The target was the acyl-coenzyme A thioesterase THEM4 from Mycobacteroides.

Target sequence: MTGQFEVLPELEGGPGVIHGGVMAAIFDELQGVLGIVTQLVAVTAHLEVDYRKPIPVGATVDLACAVEGRVGRKLYTTASARIGDQLVASSQGIFVIIDPDAHYGEGAARTLGISP

Starting nanobody (VHH), numbered sequentially along the chain: DVQLVESGGGLVQPGGSLRLSCAASESISSDEMVAWYRQGPGEQRELVAVIFFRNTTLYADSVKGRFTISRDNAKNMVYLLMSNLRPEDTAVYYCNRLGGDPWGQGTQVTVSS

Predicted starting complex, target first:
């Protein structure tokens, strides 16, 4: 999957650059949605973020994410953030496949748009 | 609960464009994820596009560069602009919050010559 976001002023962390925690939240959301693409509900077990270059406020950031593999109940995911052709951040994730009804309660699978 | 109602579907020729609308009954928080899905005949419902936390968008690879999701919070609307439509884009299109309400009726998009 591919996408983008714009670094609005309210996303600032250090002067003129995105908050590192906001970038991590974006990566978590991107990689977490990959479970839904495969009709699976998964929760974050591990998230790594490599901050490679400053991401300035006002930049348009291009995003990509993919499932790299599955081992049992674990989904292994990757994501990247680019400004133009330049890689500015990257992420790797491990998501644990759950039964949404057991984890969140009765009816959660239908609420999340996943087959019973 | 927020109700989401799809509209804007129709019959279109290959290469044509449509804009789908997703009307919400009340304000959608900028922290809520809203997605467009589609379901073709005899197929499973698939995720097409997502709009997340302010200005973050994500697309299925099959529609990248052709479809654009957007939000107008003042009107409680989410849109899917579909361009360069292909016969394989023929489906019922649904909008929903991830973790939100039950599925709506959807809007039919048919791409045929």
């Amino acid at each position: 999957m591919t996408g983008q976001f714009e670094v609005l002023p309210e996303l600032e962390g250090g002067p003129g650059v995105i908050h590192g925690g906001v970038m991590a939240a974006i990566f978590d959301e991107l990689q977490g949605v990959l479970g839904i693409v495969t009709q699976l509900v998964a929760v974050t077990a591990h998230l790594e973020v490599d901050y490679r270059k400053p991401i300035p406020v006002g930049a348009t950031v291009d995003l990509a994410c993919a499932v790299e593999g599955r081992v049992g109940r674990k989904l292994y995911t990757t994501a990247s953030a680019r400004i133009g052709d330049q890689l500015v951040a990257s992420s790797q994730g491990i998501f644990v496949i759950i039964d949404p009804d057991a984890h969140y309660g009765e009816g959660a699978a239908r609420t999340l748009g996943i087959s019973p | 609960d927020v109700q989401l109602v799809e509209s804007g579907g129709g019959l279109v020729q290959p290469g044509g464009s449509l804009r789908l609308s997703c009307a919400a009954s009340e304000s959608i928080s900028s922290d809520e994820m809203v997605a467009w899905y589609r379901q073709g005949p005899g197929e499973q419902r698939e995720l097409v596009a997502v709009i997340f936390f302010r200005n973050t968008t994500l697309y299925a690879d099959s529609v990248k560069g052709r479809f654009t999701i957007s939000r107008d919070n003042a009107k409680n609307m989410v849109y899917l602009l579909m361009s360069n439509l292909r016969p394989e884009d023929t489906a019922v299109y649904y909008c929903n919050r991830l973790g939100g309400d039950p599925w709506g009726q959807g809007t039919q998009v048919t791409v045929s010559s």

All structures and binding outcomes described here were predicted computationally, and none was measured.

## Mutant 1: positions 53, 55, 59 and 99

With p.Phe53Met + p.Asn55Tyr + p.Tyr59Arg + p.Gly99Arg, binding was predicted to be far poorer than for the starting design, which served as the reference. In that design, CDR2 residue Tyr59 formed a backbone hydrogen bond with target Thr2, while the other three residues only grazed the target. The mutant could not be placed reliably, so its contacts offered no explanation, and it was discarded.

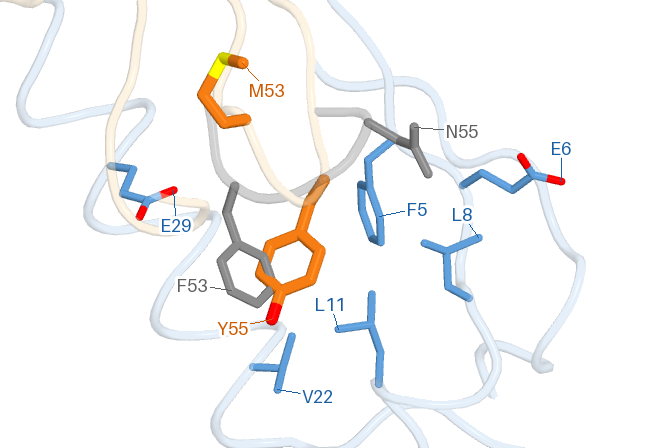
Changes p.Asn55Tyr + p.Phe53Met are laid onto the reference pose near target Phe5, Leu11 and Glu29, with old side chains gray, new ones orange and target residues blue. Here and below, any dashes link polar atoms that lie close in one sampled model; the text goes by what most predictions agree on, which may be fewer bonds.

## Mutant 2: positions 98 and 101

The p.Leu98Val + p.Asp101His mutant was expected to bind less avidly than the reference. In CDR3, Val98 still rested against target Ile36, and His101 brushed target Arg110, Thr111 and Gly113, where aspartate had reached only Thr111. The shorter valine may have covered Ile36 less well, although the two changes were not separated. Neither was kept.

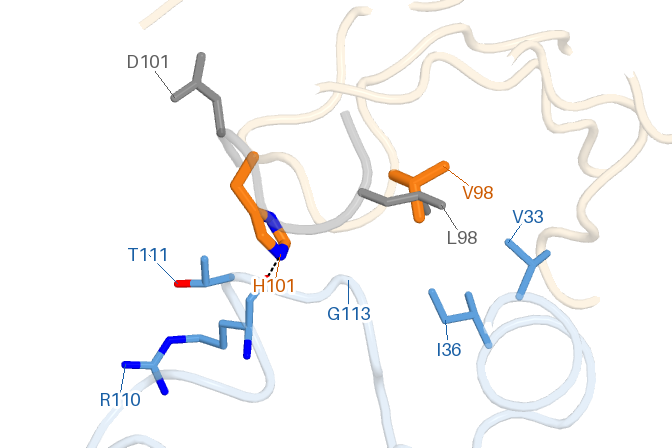
Changes p.Leu98Val + p.Asp101His are shown with target Ile36, Arg110, Thr111 and Gly113.

## Mutant 3: positions 55 and 100

For p.Asn55Asp + p.Gly100Asn, the computed binding outlook was negative, and the reference stood. Binder residue 55 remained in marginal contact with target Gln4. Residue 100 shifted its light contact from target Thr111 to Leu112 and Gly113, and framework Trp103 lost its packing against Gly113. Replacing a flexible glycine may have disturbed how CDR3 lay there.

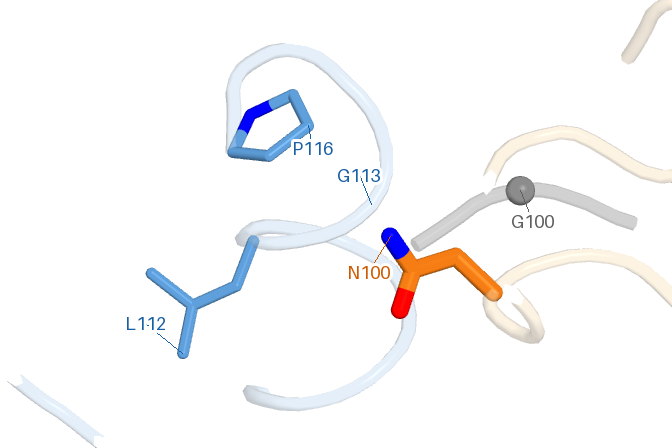
Change p.Gly100Asn is shown near target Leu112, Gly113 and Pro116, with the old binder laid onto the new pose.

## Mutant 4: positions 50 and 98

When p.Val50Ser + p.Leu98Glu was introduced, predicted binding was poorer. Binder Ser50 gave up a faint contact with target Val33, and Glu98 exchanged packing against target Ile36 for a place near target Glu29, where like charges probably repelled. New contacts formed with target Ile26 and Thr111, but binder Phe52 and Leu58 lost their packing against Val33 and Cys65, respectively. Both changes were dropped.

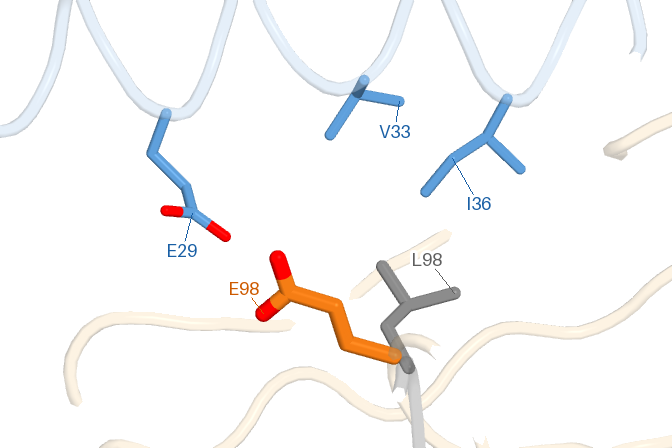
Change p.Leu98Glu is shown with target Glu29, Val33 and Ile36.

## Mutant 5: positions 56 and 57

The p.Thr56Val + p.Thr57Val mutant was predicted to bind more avidly and became the reference. Valine resembles threonine in shape but has a methyl in place of the hydroxyl. In CDR2, Val56 kept its contact with target Phe5 and added Ile26, a nonpolar pair that plausibly suited it better. Val57 lost the hydroxyl's hydrogen bond to target Gln4, but retained the bond between their backbones and now packed against that residue. Nearby, binder Phe53 settled against target Ala25 and Ile26, and Asn55 bonded to the backbone of target Glu6, although Phe52 lost its packing with target Val33.

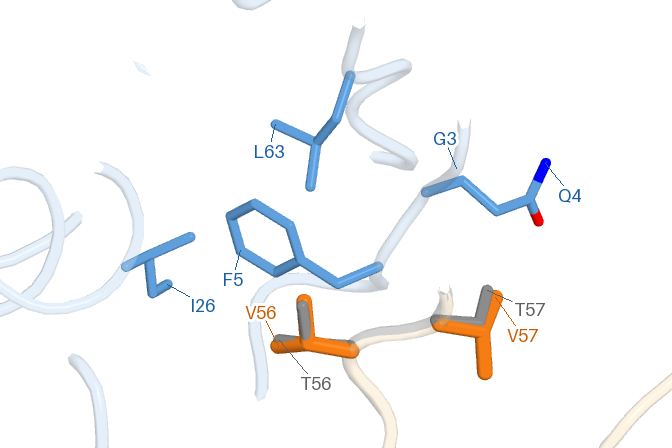
Changes p.Thr56Val + p.Thr57Val are shown with target Gln4, Phe5 and Ile26.

## Mutant 6: positions 55 and 58

The predicted binding outlook for p.Asn55Tyr + p.Leu58Tyr was strongly negative, and neither change was retained. In the reference, binder Asn55 engaged target Glu6 and Leu8, while Leu58 lay against the helical target residues Leu30 and Val33. No dependable model of the mutant complex emerged, so crowding by the larger rings remained only a possibility.

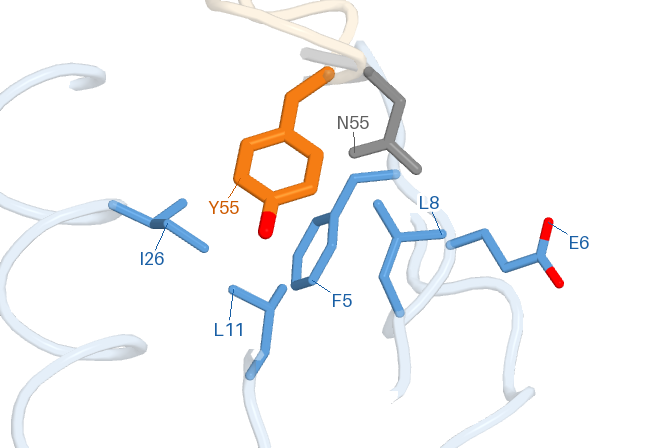
Change p.Asn55Tyr is laid onto the reference pose beside target Phe5, Glu6 and Leu8.

## Mutant 7: positions 52 and 53

With p.Phe52Leu + p.Phe53Ile, binding was predicted to be better, and both changes were carried forward. Binder Leu52 kept the contact with target Glu29 and recovered Val33, while Ile53 lay against Glu29 instead of Ala25 and Ile26. Binder Arg54 left target Leu8 and its salt bridge with Glu10 to meet Leu11 and pair with Glu29, and Asn55 lost its bond to target Glu6. The smaller aliphatic side chains may have let CDR2 fit the helix more closely.

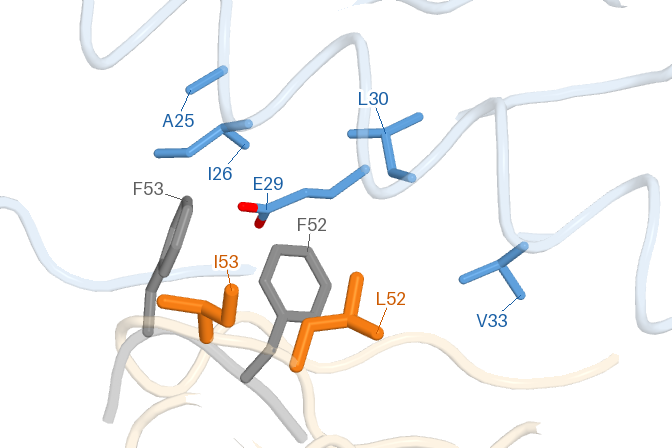
Changes p.Phe52Leu + p.Phe53Ile are shown with target Ala25, Ile26, Glu29 and Val33.

## Mutant 8: positions 52, 54, 58 and 98

The p.Leu52Tyr + p.Arg54Phe + p.Leu58Asp + p.Leu98Val mutant was expected to bind far less avidly than the new reference and was set aside. Its placement on the target was uncertain. The changes removed the arginine that paired with target Glu29 and put a carboxylate where leucine had covered target Leu30 and Val33. Burying that charge would probably be costly, but no single change could be blamed.

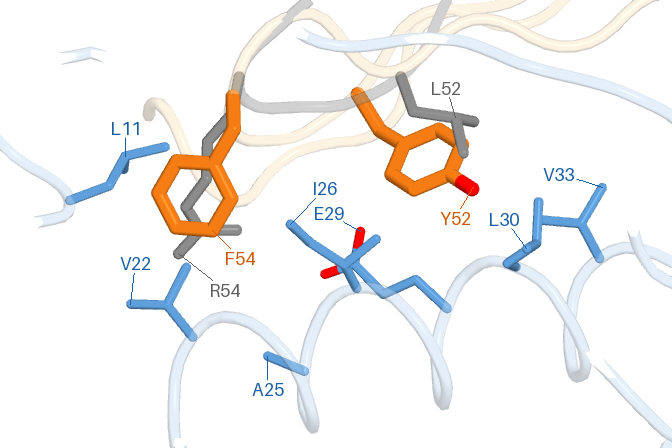
Changes p.Arg54Phe + p.Leu52Tyr are shown with target Leu11, Glu29 and Val33.

## Mutant 9: positions 55 and 58

For p.Asn55Phe + p.Leu58Pro, the computed binding outlook was strongly negative, leaving the reference unchanged. Binder Asn55 had only skimmed target Gln4 and Phe5, whereas Leu58 had covered target Leu30 and Val33. Proline has less reach and constrains the backbone, so it may have distorted this stretch of CDR2, though no reliable complex was available to confirm this.

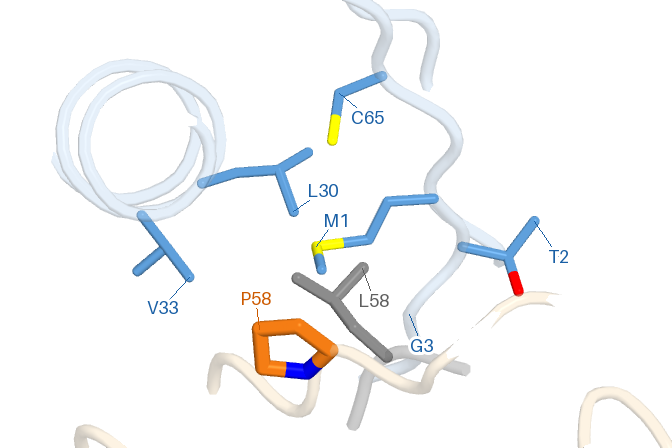
Change p.Leu58Pro is shown with target Thr2, Leu30, Val33 and Cys65.

## Mutant 10: positions 52 and 59

When p.Leu52Val + p.Tyr59Val was introduced, modelled binding was far poorer. Binder Val52 still met target Glu29 and Val33, and Val59 preserved the backbone bond to target Thr2. The losses lay elsewhere: binder Arg54 disengaged from target Leu11 and Glu29, and framework Arg45 from target Gln39. These apparently outweighed new contacts with target Met1, Glu6 and Val33, and the mutant was not kept.

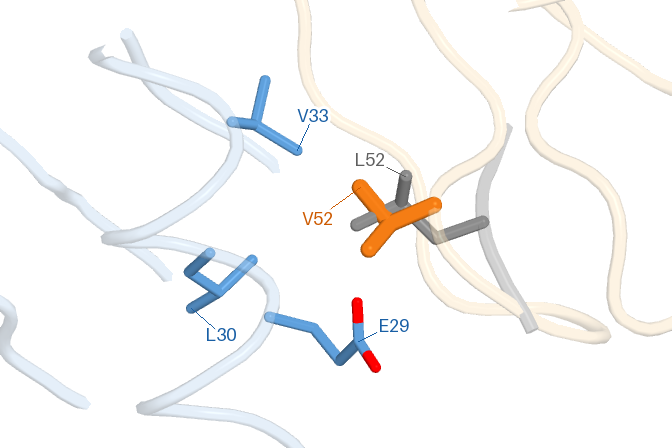
Change p.Leu52Val is shown with target Glu29, Leu30 and Val33.

## Mutant 11: positions 55, 57, 58 and 98

The p.Asn55Asp + p.Val57Phe + p.Leu58Phe + p.Leu98Tyr mutant was predicted to bind far less avidly and was discarded. Aromatic rings replaced the aliphatic side chains that had fitted against target Gln4, Leu30, Val33 and Ile36. Their bulk may have been excessive, but the binder could not be positioned with enough certainty to tell.

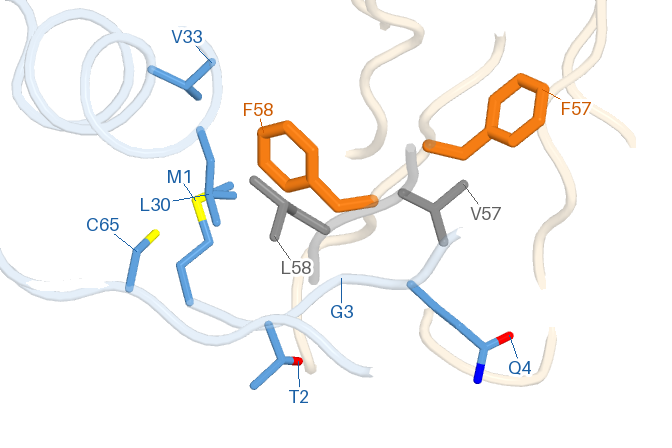
Changes p.Leu58Phe + p.Val57Phe are shown with target Gln4, Leu30, Val33 and Cys65.

## Mutant 12: positions 53 and 59

The predicted binding outlook for p.Ile53Val + p.Tyr59Met was negative, so the reference stood. Binder Val53, one carbon smaller than isoleucine, scarcely reached target Glu29, while Met59 maintained the backbone bond to target Thr2. Binder Met33 and Leu47 gained contacts with target Glu29 and Met1, respectively. Either looser packing at 53 or removal of the tyrosine ring could have caused the decline.

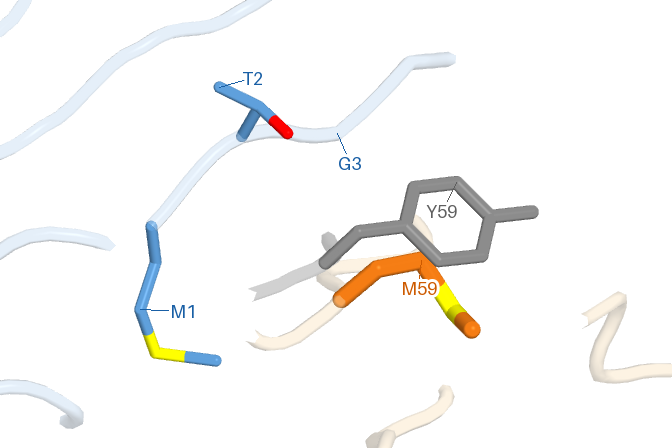
Change p.Tyr59Met is shown with target Met1, Thr2 and Gly3.

## Mutant 13: positions 50, 53, 54 and 59

With p.Val50Ala + p.Ile53Val + p.Arg54Lys + p.Tyr59Leu, binding was computed to be far poorer, and nothing was carried forward. Binder Lys54 still lay against target Leu11 but, despite its charge, formed no salt bridge with Glu29. Val53 and Leu59 preserved their predecessors' contacts, whereas Ala50 no longer reached target Val33. Binder Arg45 also lost its bond to target Gln39, and Val57 its packing against target Gln4, suggesting an accumulation of losses.

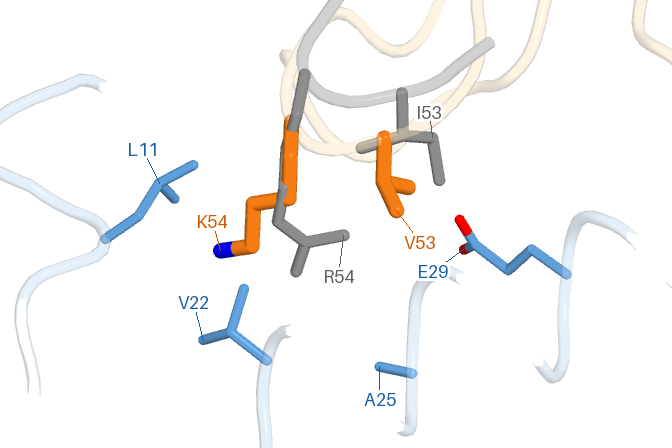
Changes p.Arg54Lys + p.Ile53Val are shown with target Leu11, Val22, Ala25 and Glu29.

## Mutant 14: positions 33, 54, 99 and 101

The p.Met33Arg + p.Arg54Tyr + p.Gly99Leu + p.Asp101Thr mutant was expected to bind more avidly and became the reference. In CDR1, where methionine had made no lasting contact, Arg33 took over the salt bridge to target Glu29. Tyr54 spread across target Leu11, Val22 and Ile26, while Leu99 and Thr101 only brushed target Leu112 and Thr111.

Binder Ile53 also gained target Ala25, and Leu58 gained target Thr2 and Cys65, although Arg45 lost its bond to target Gln39. The benefit plausibly came from dividing charge pairing and nonpolar packing between two residues, but no change was tested alone.

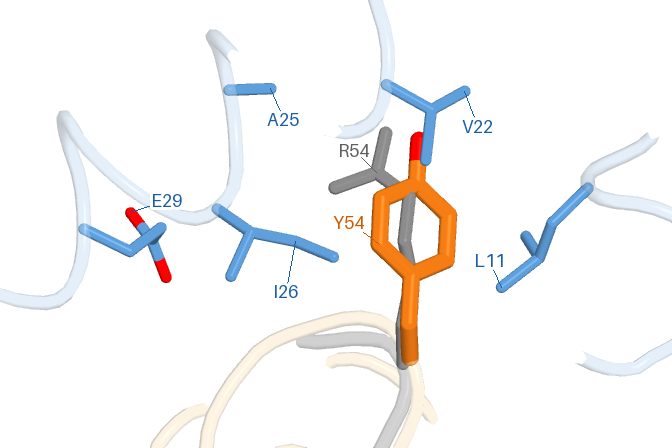
Change p.Arg54Tyr is shown with target Leu11, Val22, Ile26 and Glu29.

## Mutant 15: positions 53, 54, 99 and 100

For p.Ile53Arg + p.Tyr54Ser + p.Leu99Phe + p.Gly100Tyr, the modelled binding outlook was negative, and the reference was retained. In CDR3, Phe99 packed against target Ile36 and Leu112, and residues 99 and 100 formed backbone bonds to Leu112 and Thr111. In CDR2, however, Arg53 only grazed target Glu29, and Ser54 kept target Leu11 but lost Val22 and Ile26. The nonpolar CDR2 contacts appeared to matter more than the CDR3 gains.

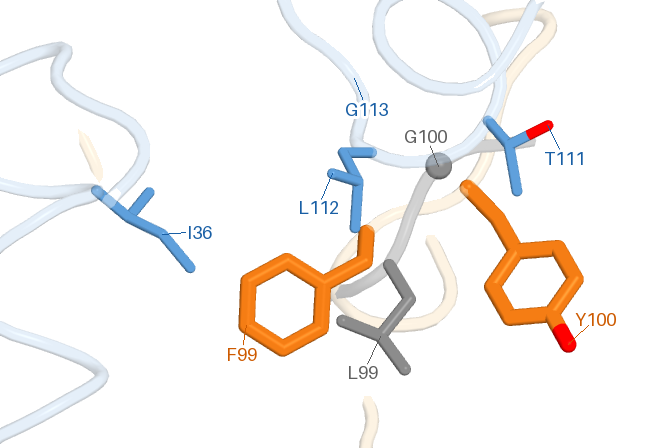
Changes p.Leu99Phe + p.Gly100Tyr are shown with target Ile36, Thr111 and Leu112.

## Mutant 16: positions 58 and 99

When p.Leu58His + p.Leu99His was introduced, predicted binding was far poorer. Binder His58 abandoned target Leu30, Val33 and Cys65 for Met1 and a hydrogen bond to the Thr2 backbone, while binder Tyr59 and Lys64 lost their hold on Thr2. New packing by His99 on target Ile36 and Val56 on target Leu63 did not compensate. The polar imidazole probably suited the nonpolar site of Leu58 poorly, and both changes were dropped.

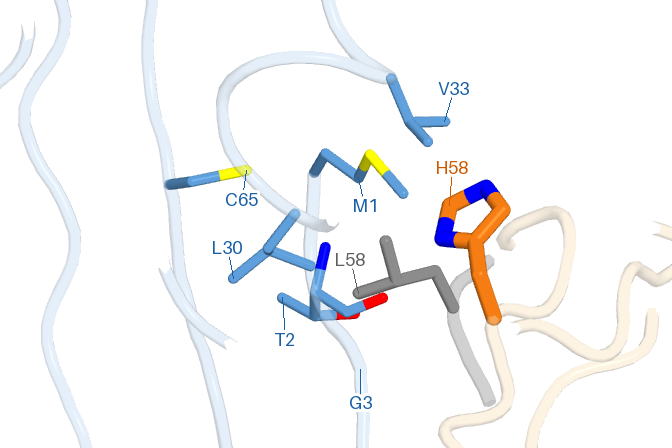
Change p.Leu58His is shown with target Met1, Thr2, Leu30, Val33 and Cys65.

## Mutant 17: positions 52, 53, 59 and 99

The p.Leu52Lys + p.Ile53Leu + p.Tyr59His + p.Leu99Glu mutant was predicted to bind far less avidly and was not kept. Binder Lys52 retained its packing and added a salt bridge to target Glu29, while His59 and Glu99 made the same contacts as before. However, Leu53 lost target Ala25 and hardly reached Glu29, and Leu58 lost target Thr2 and Cys65. The extra charge pair seemingly could not offset the looser fit.

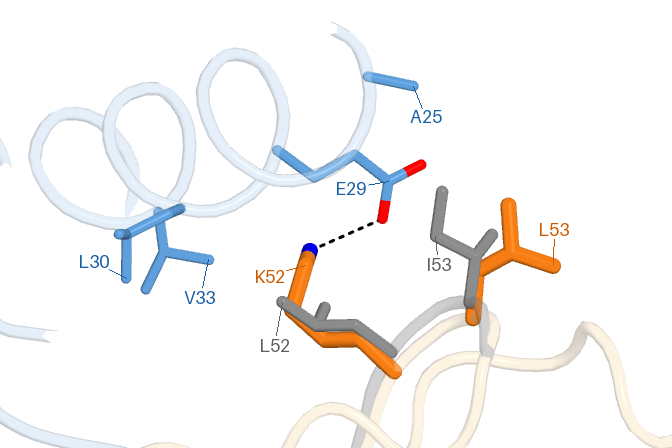
Changes p.Leu52Lys + p.Ile53Leu are shown with target Ala25, Glu29, Leu30 and Val33.

## The resulting design and the target's preferences

Mutant 14 was the best design overall, with a confidently modelled interface and far better predicted binding than the starting nanobody. It carried p.Met33Arg + p.Phe52Leu + p.Phe53Ile + p.Arg54Tyr + p.Thr56Val + p.Thr57Val + p.Gly99Leu + p.Asp101Thr.

Final sequence: DVQLVESGGGLVQPGGSLRLSCAASESISSDERVAWYRQGPGEQRELVAVILIYNVVLYADSVKGRFTISRDNAKNMVYLLMSNLRPEDTAVYYCNRLLGTPWGQGTQVTVSS

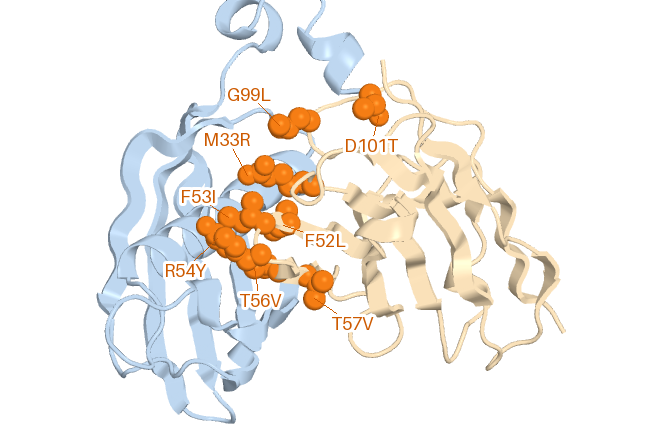
The final complex is shown with the target pale blue, the binder pale orange and side chains that differ from the start as orange spheres.

The predictions favored a largely nonpolar CDR2 as the core of the interface. Aliphatic residues at binder positions 52, 53, 56 and 58 covered target Phe5 and the helical face from Ala25 to Val33, and a tyrosine at 54 covered target Leu11, Val22 and Ile26. The backbones of binder Val57 and Tyr59 paired with target Gln4 and Thr2. An arginine, finally at binder position 33, met target Glu29, and a leucine at 98 met target Ile36.

The predictions disfavored replacing binder Leu58, since every mutant with an aromatic, polar, acidic or proline residue there fared far worse. Mutants that replaced Asn55, Tyr59 or Leu98, shortened residue 52 or 53 to valine, or brought an acid near target Glu29 also declined. Because changes always came in combination, these preferences remained inferences, but together they favored preserving close CDR2 packing over adding contacts at its expense.